The target, a fimbrial outer membrane usher protein from Enterobacteriaceae: MVQWVKAEFVTHVGYRVLFRVLNANGKPVPFGAIAAIQDASLADSGIVGDRGELYLSGLPEKGQVTLSWGENASTKCIFNYSLSTPESESGLIEQGVTCH

The starting binder, a nanobody: QVQLVESGGGSVQAGGSLRLSCAASGQSLSTMILGWFRQAPGKEREGVAALIPRKGKPYYADSVKGRFTVSLDNAKNTVYLQMNSLKPEDTALYYCAAFGVSYSRGSPAEITQYWGQGTQVTVSA

The site was a patch of strands and loops around target I34, A36 and I47, flanked by a short helical turn at L42 and A43. The binder's CDR2 lay over target I47, its CDR3 covered target I34, A36 and S68, and its framework D62 formed a salt bridge with target R51. Residues are numbered sequentially along each chain, not by an antibody scheme. Every structure and effect described here came from computation, not experiment.

The first step was F99K, at a CDR3 phenylalanine resting on target I34. Once it was introduced, the binder became a far weaker one in the prediction, and the starting design remained the incumbent. No reliable pose emerged, but a charged side chain would probably be costly against that hydrophobic surface.

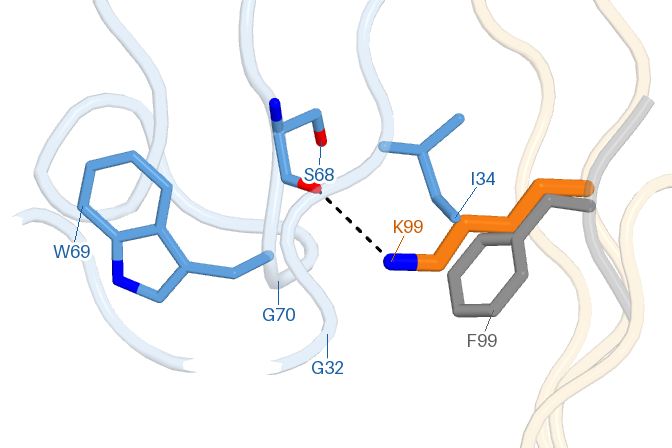
F99K near target G32, I34 and S68, with the old side chain gray, the new one orange and target residues blue. In every panel, a dashed line is a polar contact in that particular model; some don't hold up in repeat predictions, and the text doesn't count them.

A109P changed a CDR3 alanine that sat against target A36. The modelled interaction benefited, and this variant became the incumbent. Proline kept A36 and also reached target Q38 and T66, while binder Y103 replaced V101 against A36. The ring probably filled more space and stiffened the loop.

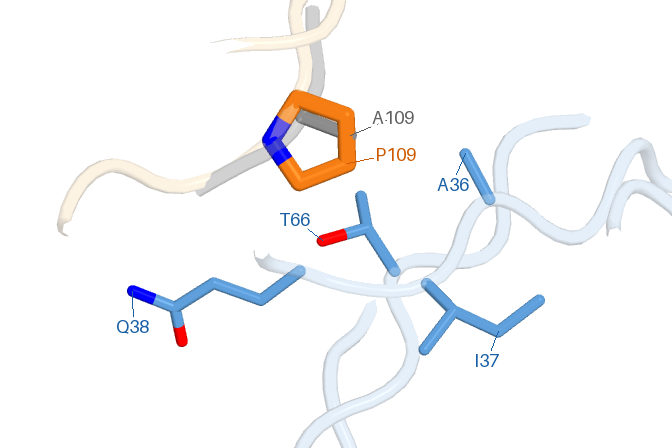
A109P with target A36, I37, Q38 and T66.

R105Y replaced a CDR3 arginine that only grazed target D39. Predicted affinity stood level with the incumbent's, so the swap was not kept. Tyrosine lay against D39, but a contact so peripheral apparently counted for little.

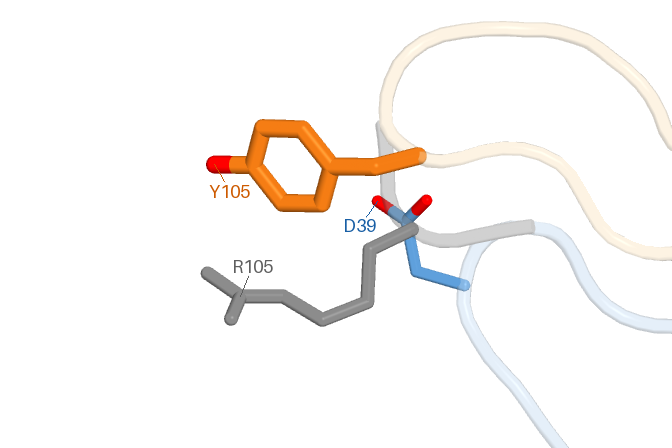
R105Y beside target D39.

A50E+I52L altered two CDR2 residues, the alanine touching target I47 and the isoleucine covering target S45, G46 and I47. This binder was predicted to bind much more weakly than the incumbent and was dropped. It had no trustworthy pose. A carboxylate crowded against I47 was a plausible cause, though this step could not separate the two swaps.

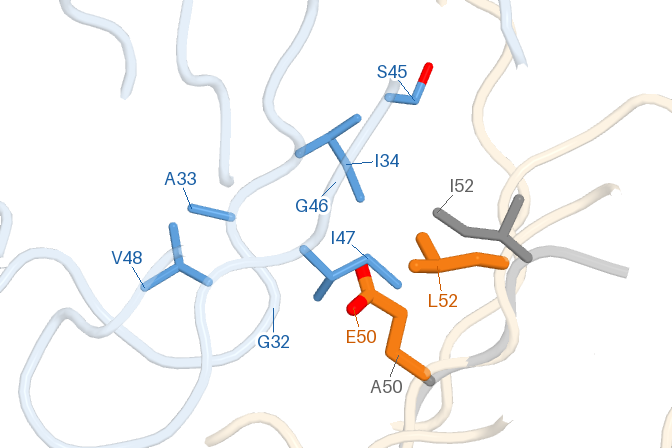
A50E+I52L laid onto the earlier design's pose, near target I34, S45, G46 and I47.

Next came S107Y+Q113S in CDR3. The serine had brushed target Q38 and D39, and the glutamine had hydrogen-bonded to target S68 and the G70 backbone. The pair was computed to stabilize binding and was carried forward. Y107 still made only glancing contact, whereas S113 bonded to target E71 through both backbone and side chain. Binder Y103 left target A36 and bonded to the L42 backbone, and binder I111 reached target T66. The loop may have settled better, but neither swap could be credited alone.

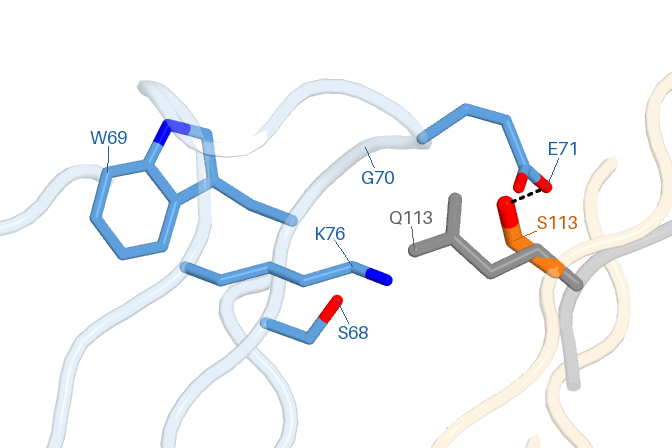
Q113S with target S68, G70, E71 and K76.

T31K changed a CDR1 threonine at the fringe of target L42. With it, the modelled binder became neither tighter nor weaker, and threonine stayed. Lysine was just as marginal a neighbour of L42, and its charge found no partner.

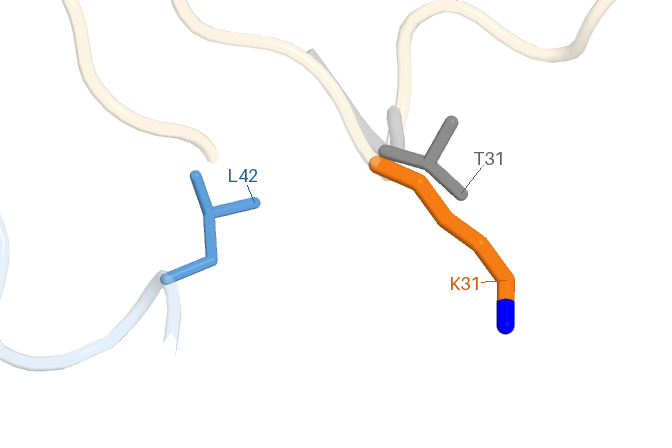
T31K beside target L42.

R105Y was then tried on the new incumbent, where the arginine still only skimmed target D39. The predicted interaction was unaffected and the swap was left behind. Tyrosine again leaned on D39, suggesting that the nearby swaps had made this position no more important.

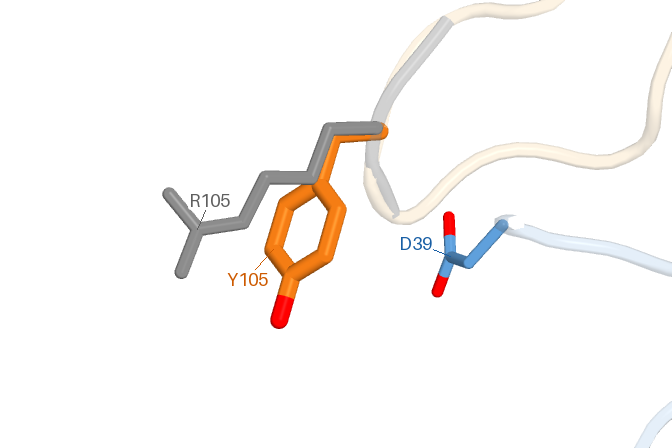
R105Y and target D39.

T31R returned to the threonine bordering target L42. Computed affinity stood level with that of the incumbent, which was retained. Arginine hardly met L42 either, so this position probably faced mostly solvent.

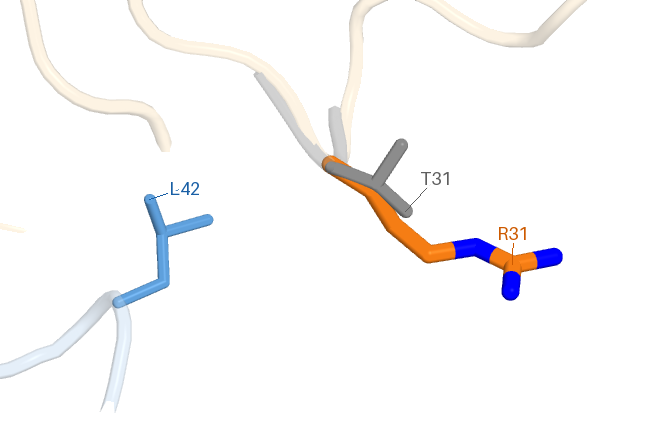
T31R beside target L42.

I52P replaced the isoleucine spanning target S45, G46 and I47. This binder was expected to bind far more weakly, and it was discarded. Proline touched only I47, binder K55 lost its hydrogen bonds to the backbone of target A43 and S45, and binder I33 came off target L42. The ring that suited position 109 probably left a gap here and disturbed CDR2.

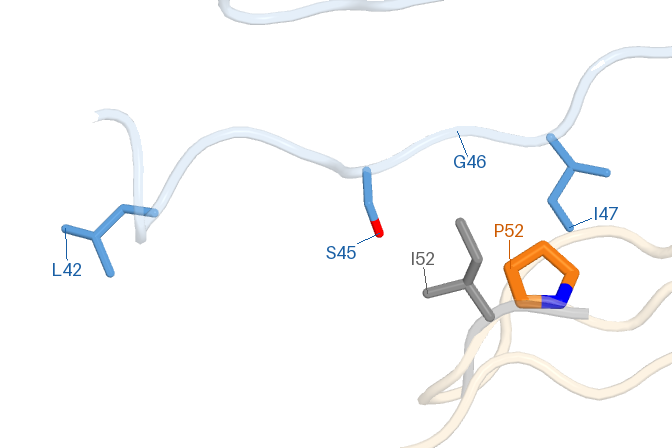
I52P with target L42, S45, G46 and I47.

I111M changed a CDR3 isoleucine lying across target I34, A36, T66 and S68. The prediction was destabilizing for binding, so isoleucine stayed. Methionine kept all those neighbours and added target L67, so the contacts did not explain the loss. A stiffer, branched side chain may simply fit better.

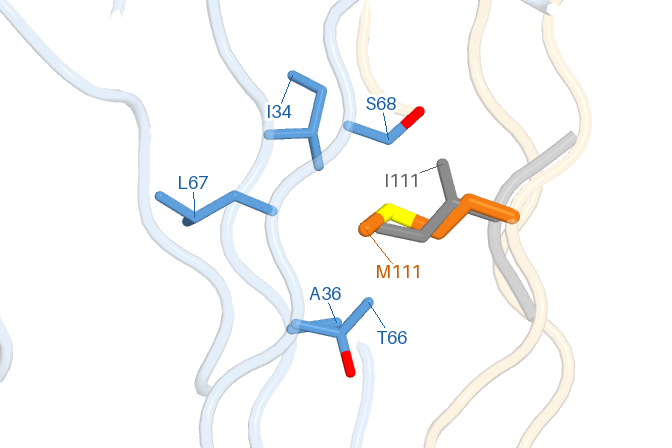
I111M with target I34, A36, T66, L67 and S68.

K55N shortened a CDR2 lysine that bonded to the backbone of target A43 and S45. Once it was made, the binder was predicted to be neither tighter nor weaker, and lysine was kept. Asparagine held only the A43 bond, while binder R54 moved against A43, perhaps compensating. The positive charge seemed dispensable.

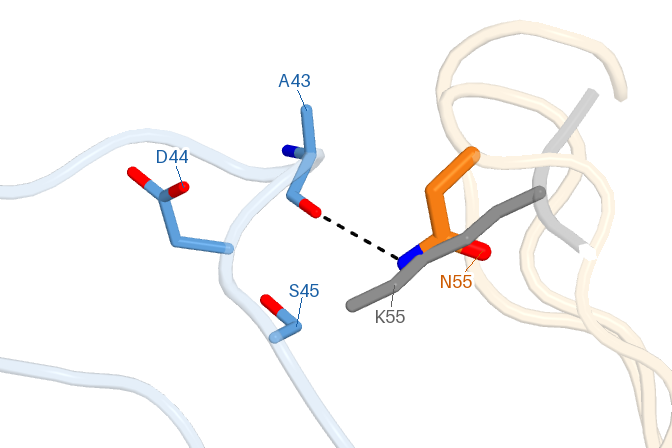
K55N with target A43, D44 and S45.

P109T replaced the proline now seated on target A36, I37 and Q38. The modelled interaction suffered badly, and proline remained. Threonine gave up that packing for a backbone hydrogen bond to target T66, while binder K55, Y103 and G106 lost bonds to target A43, L42 and Q38, respectively. Since alanine had been tolerated, the polar, branched side chain probably did harm beyond the loss of rigidity.

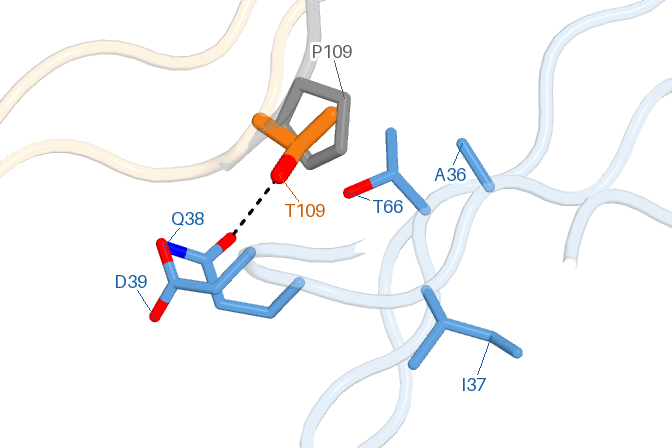
P109T with target A36, I37, Q38 and T66.

G106R+S113Y changed a CDR3 glycine whose backbone bonded to target Q38 and D39, along with the serine bonded to target E71. Predicted affinity fell below the incumbent's, and neither swap was kept. R106 retained only the Q38 bond. Y113 made extensive contacts from target S68 to E71, but binder V101 left target L42, and binder I111 left target A36 and T66. Either bulky residue may have levered CDR3 off its hydrophobic footing.

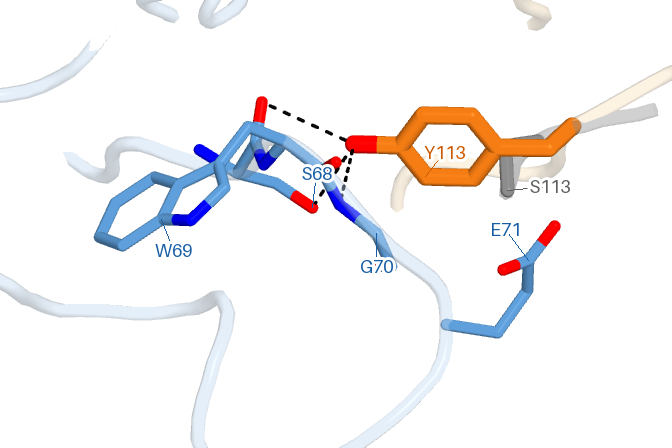
S113Y with target S68, W69, G70 and E71.

R105K revisited the arginine at the edge of target D39. This binder was computed to bind about as strongly as the incumbent, which stayed in place. Lysine preserved both the charge and the faint contact, so it probably changed little.

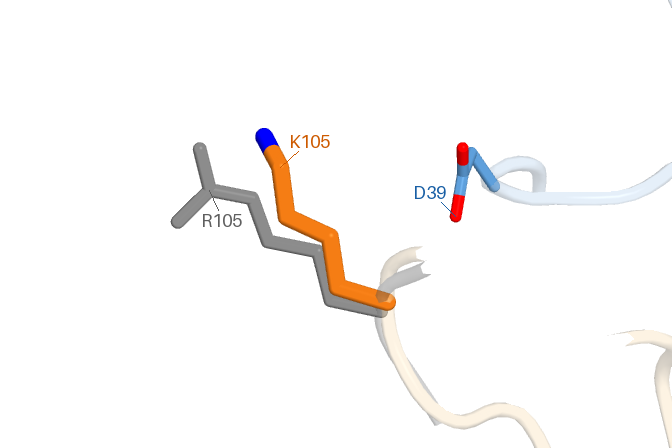
R105K beside target D39.

A50Q enlarged the alanine against target I47. The swap was predicted to be strongly destabilizing and was rejected. Glutamine still touched I47 and even hydrogen-bonded to its backbone. Taken with the earlier glutamate variant, this suggested that a long polar side chain did not fit here, charged or not.

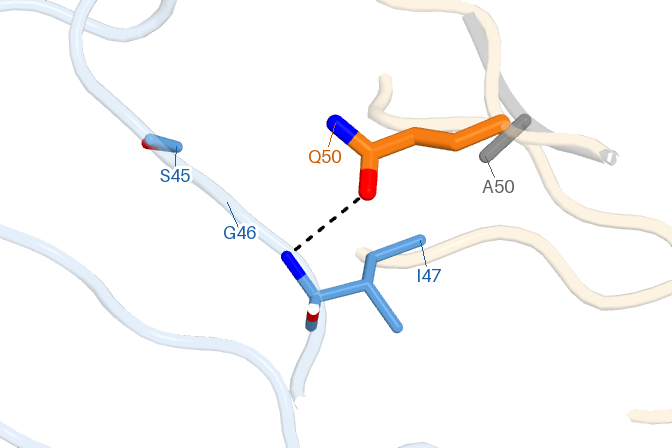
A50Q near target S45, G46 and I47, with the old binder laid onto the new pose.

R54V replaced a CDR2 arginine that had no consistent contact with the target. With this swap the binder became tighter in the prediction, making it the new incumbent. Valine settled onto target L42 and A43. That new nonpolar contact apparently outweighed the loss of binder I33's packing on target I47 and binder K55's bond to A43.

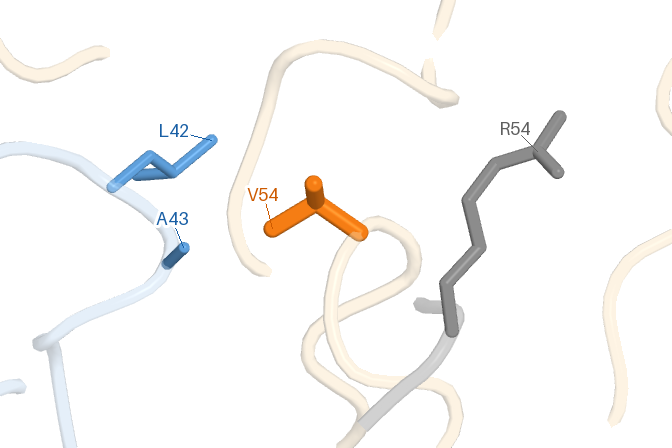
R54V with target L42 and A43.

I52L, now on its own, changed the isoleucine over target S45, G46 and I47. The computed interaction suffered, and isoleucine was retained. Leucine touched the same residues, but binder V54 slipped off target L42, and binder K55 lost target A43 and S45. Moving the branch point probably shifted the neighbouring loop.

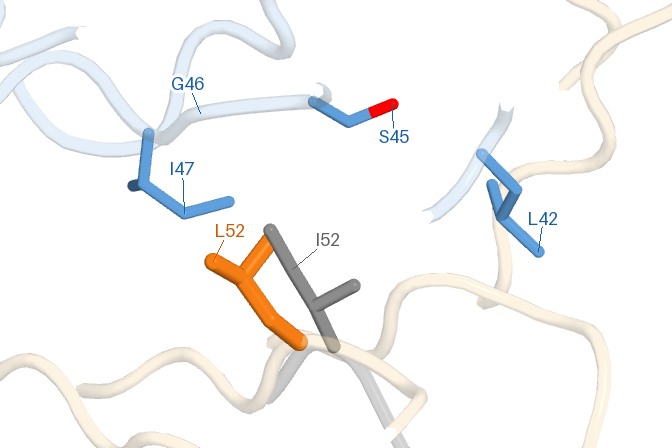
I52L with target L42, S45, G46 and I47.

R105Y was tried in the V54 background, with the arginine still scarcely reaching target D39. Expected affinity stood level with the incumbent's, and arginine stayed. Tyrosine rested on D39 as before, again apparently too peripheral to matter.

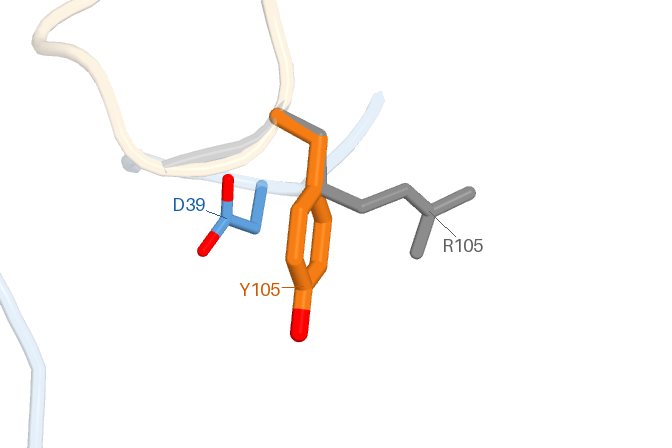
R105Y next to target D39.

I52T put a smaller, polar residue in place of the isoleucine on target S45, G46 and I47. This binder was predicted to bind far more weakly and was not kept. Threonine reached only I47, and binder V54 and K55 lost the same contacts as with leucine. Branching like isoleucine's was evidently not enough without its nonpolar bulk.

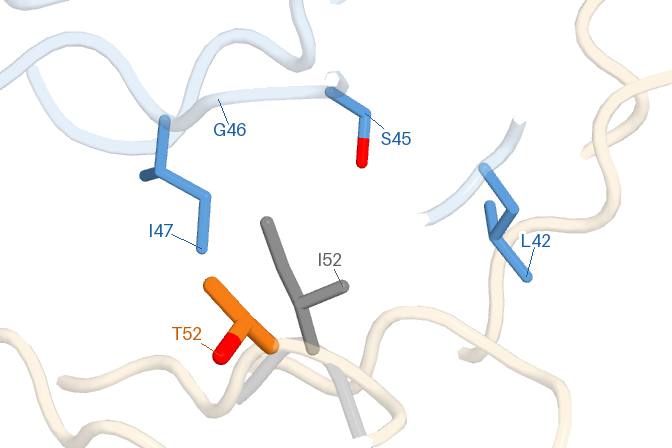
I52T with target L42, S45, G46 and I47.

The best design overall carried R54V+S107Y+A109P+Q113S. It had a confidently modelled interface and was predicted to bind far better than the start.

Its sequence: QVQLVESGGGSVQAGGSLRLSCAASGQSLSTMILGWFRQAPGKEREGVAALIPVKGKPYYADSVKGRFTVSLDNAKNTVYLQMNSLKPEDTALYYCAAFGVSYSRGYPPEITSYWGQGTQVTVSA

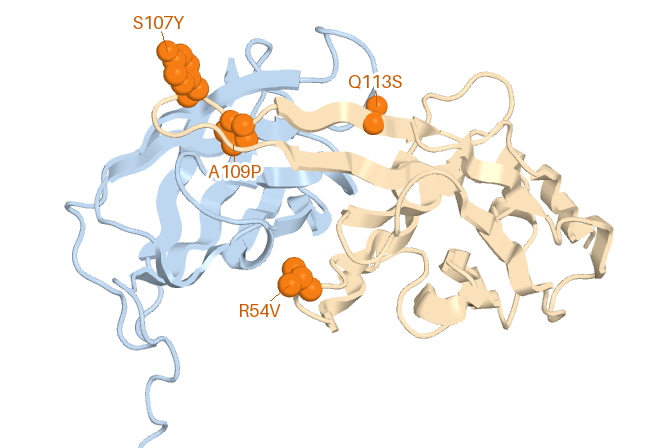
The final complex, with the target pale blue, the binder pale orange and side chains that differ from the start as orange spheres.

For this target, the predictions favor close nonpolar packing. On the binder, that means a small residue at 50 and isoleucine at 52 over target G46 and I47, valine at 54 on target L42 and A43, phenylalanine at 99 on target I34, and proline at 109 and isoleucine at 111 around target A36. They also favor Y107 with S113, though only as a pair, and the serine's bonds to target E71 did not persist in the final model. Binder D62 and Y103 supplied polar contacts but were never varied, while positions 31, 55 and 105 tolerated the swaps tried.

The predictions disfavor polar or charged replacements at 50, 52, 99 and 109, even similar hydrophobic ones at 52 and 111, and bulk added at 106 and 113 together. An extra hydrogen bond or contact was no guarantee of better predicted binding, particularly when existing packing was lost to make it.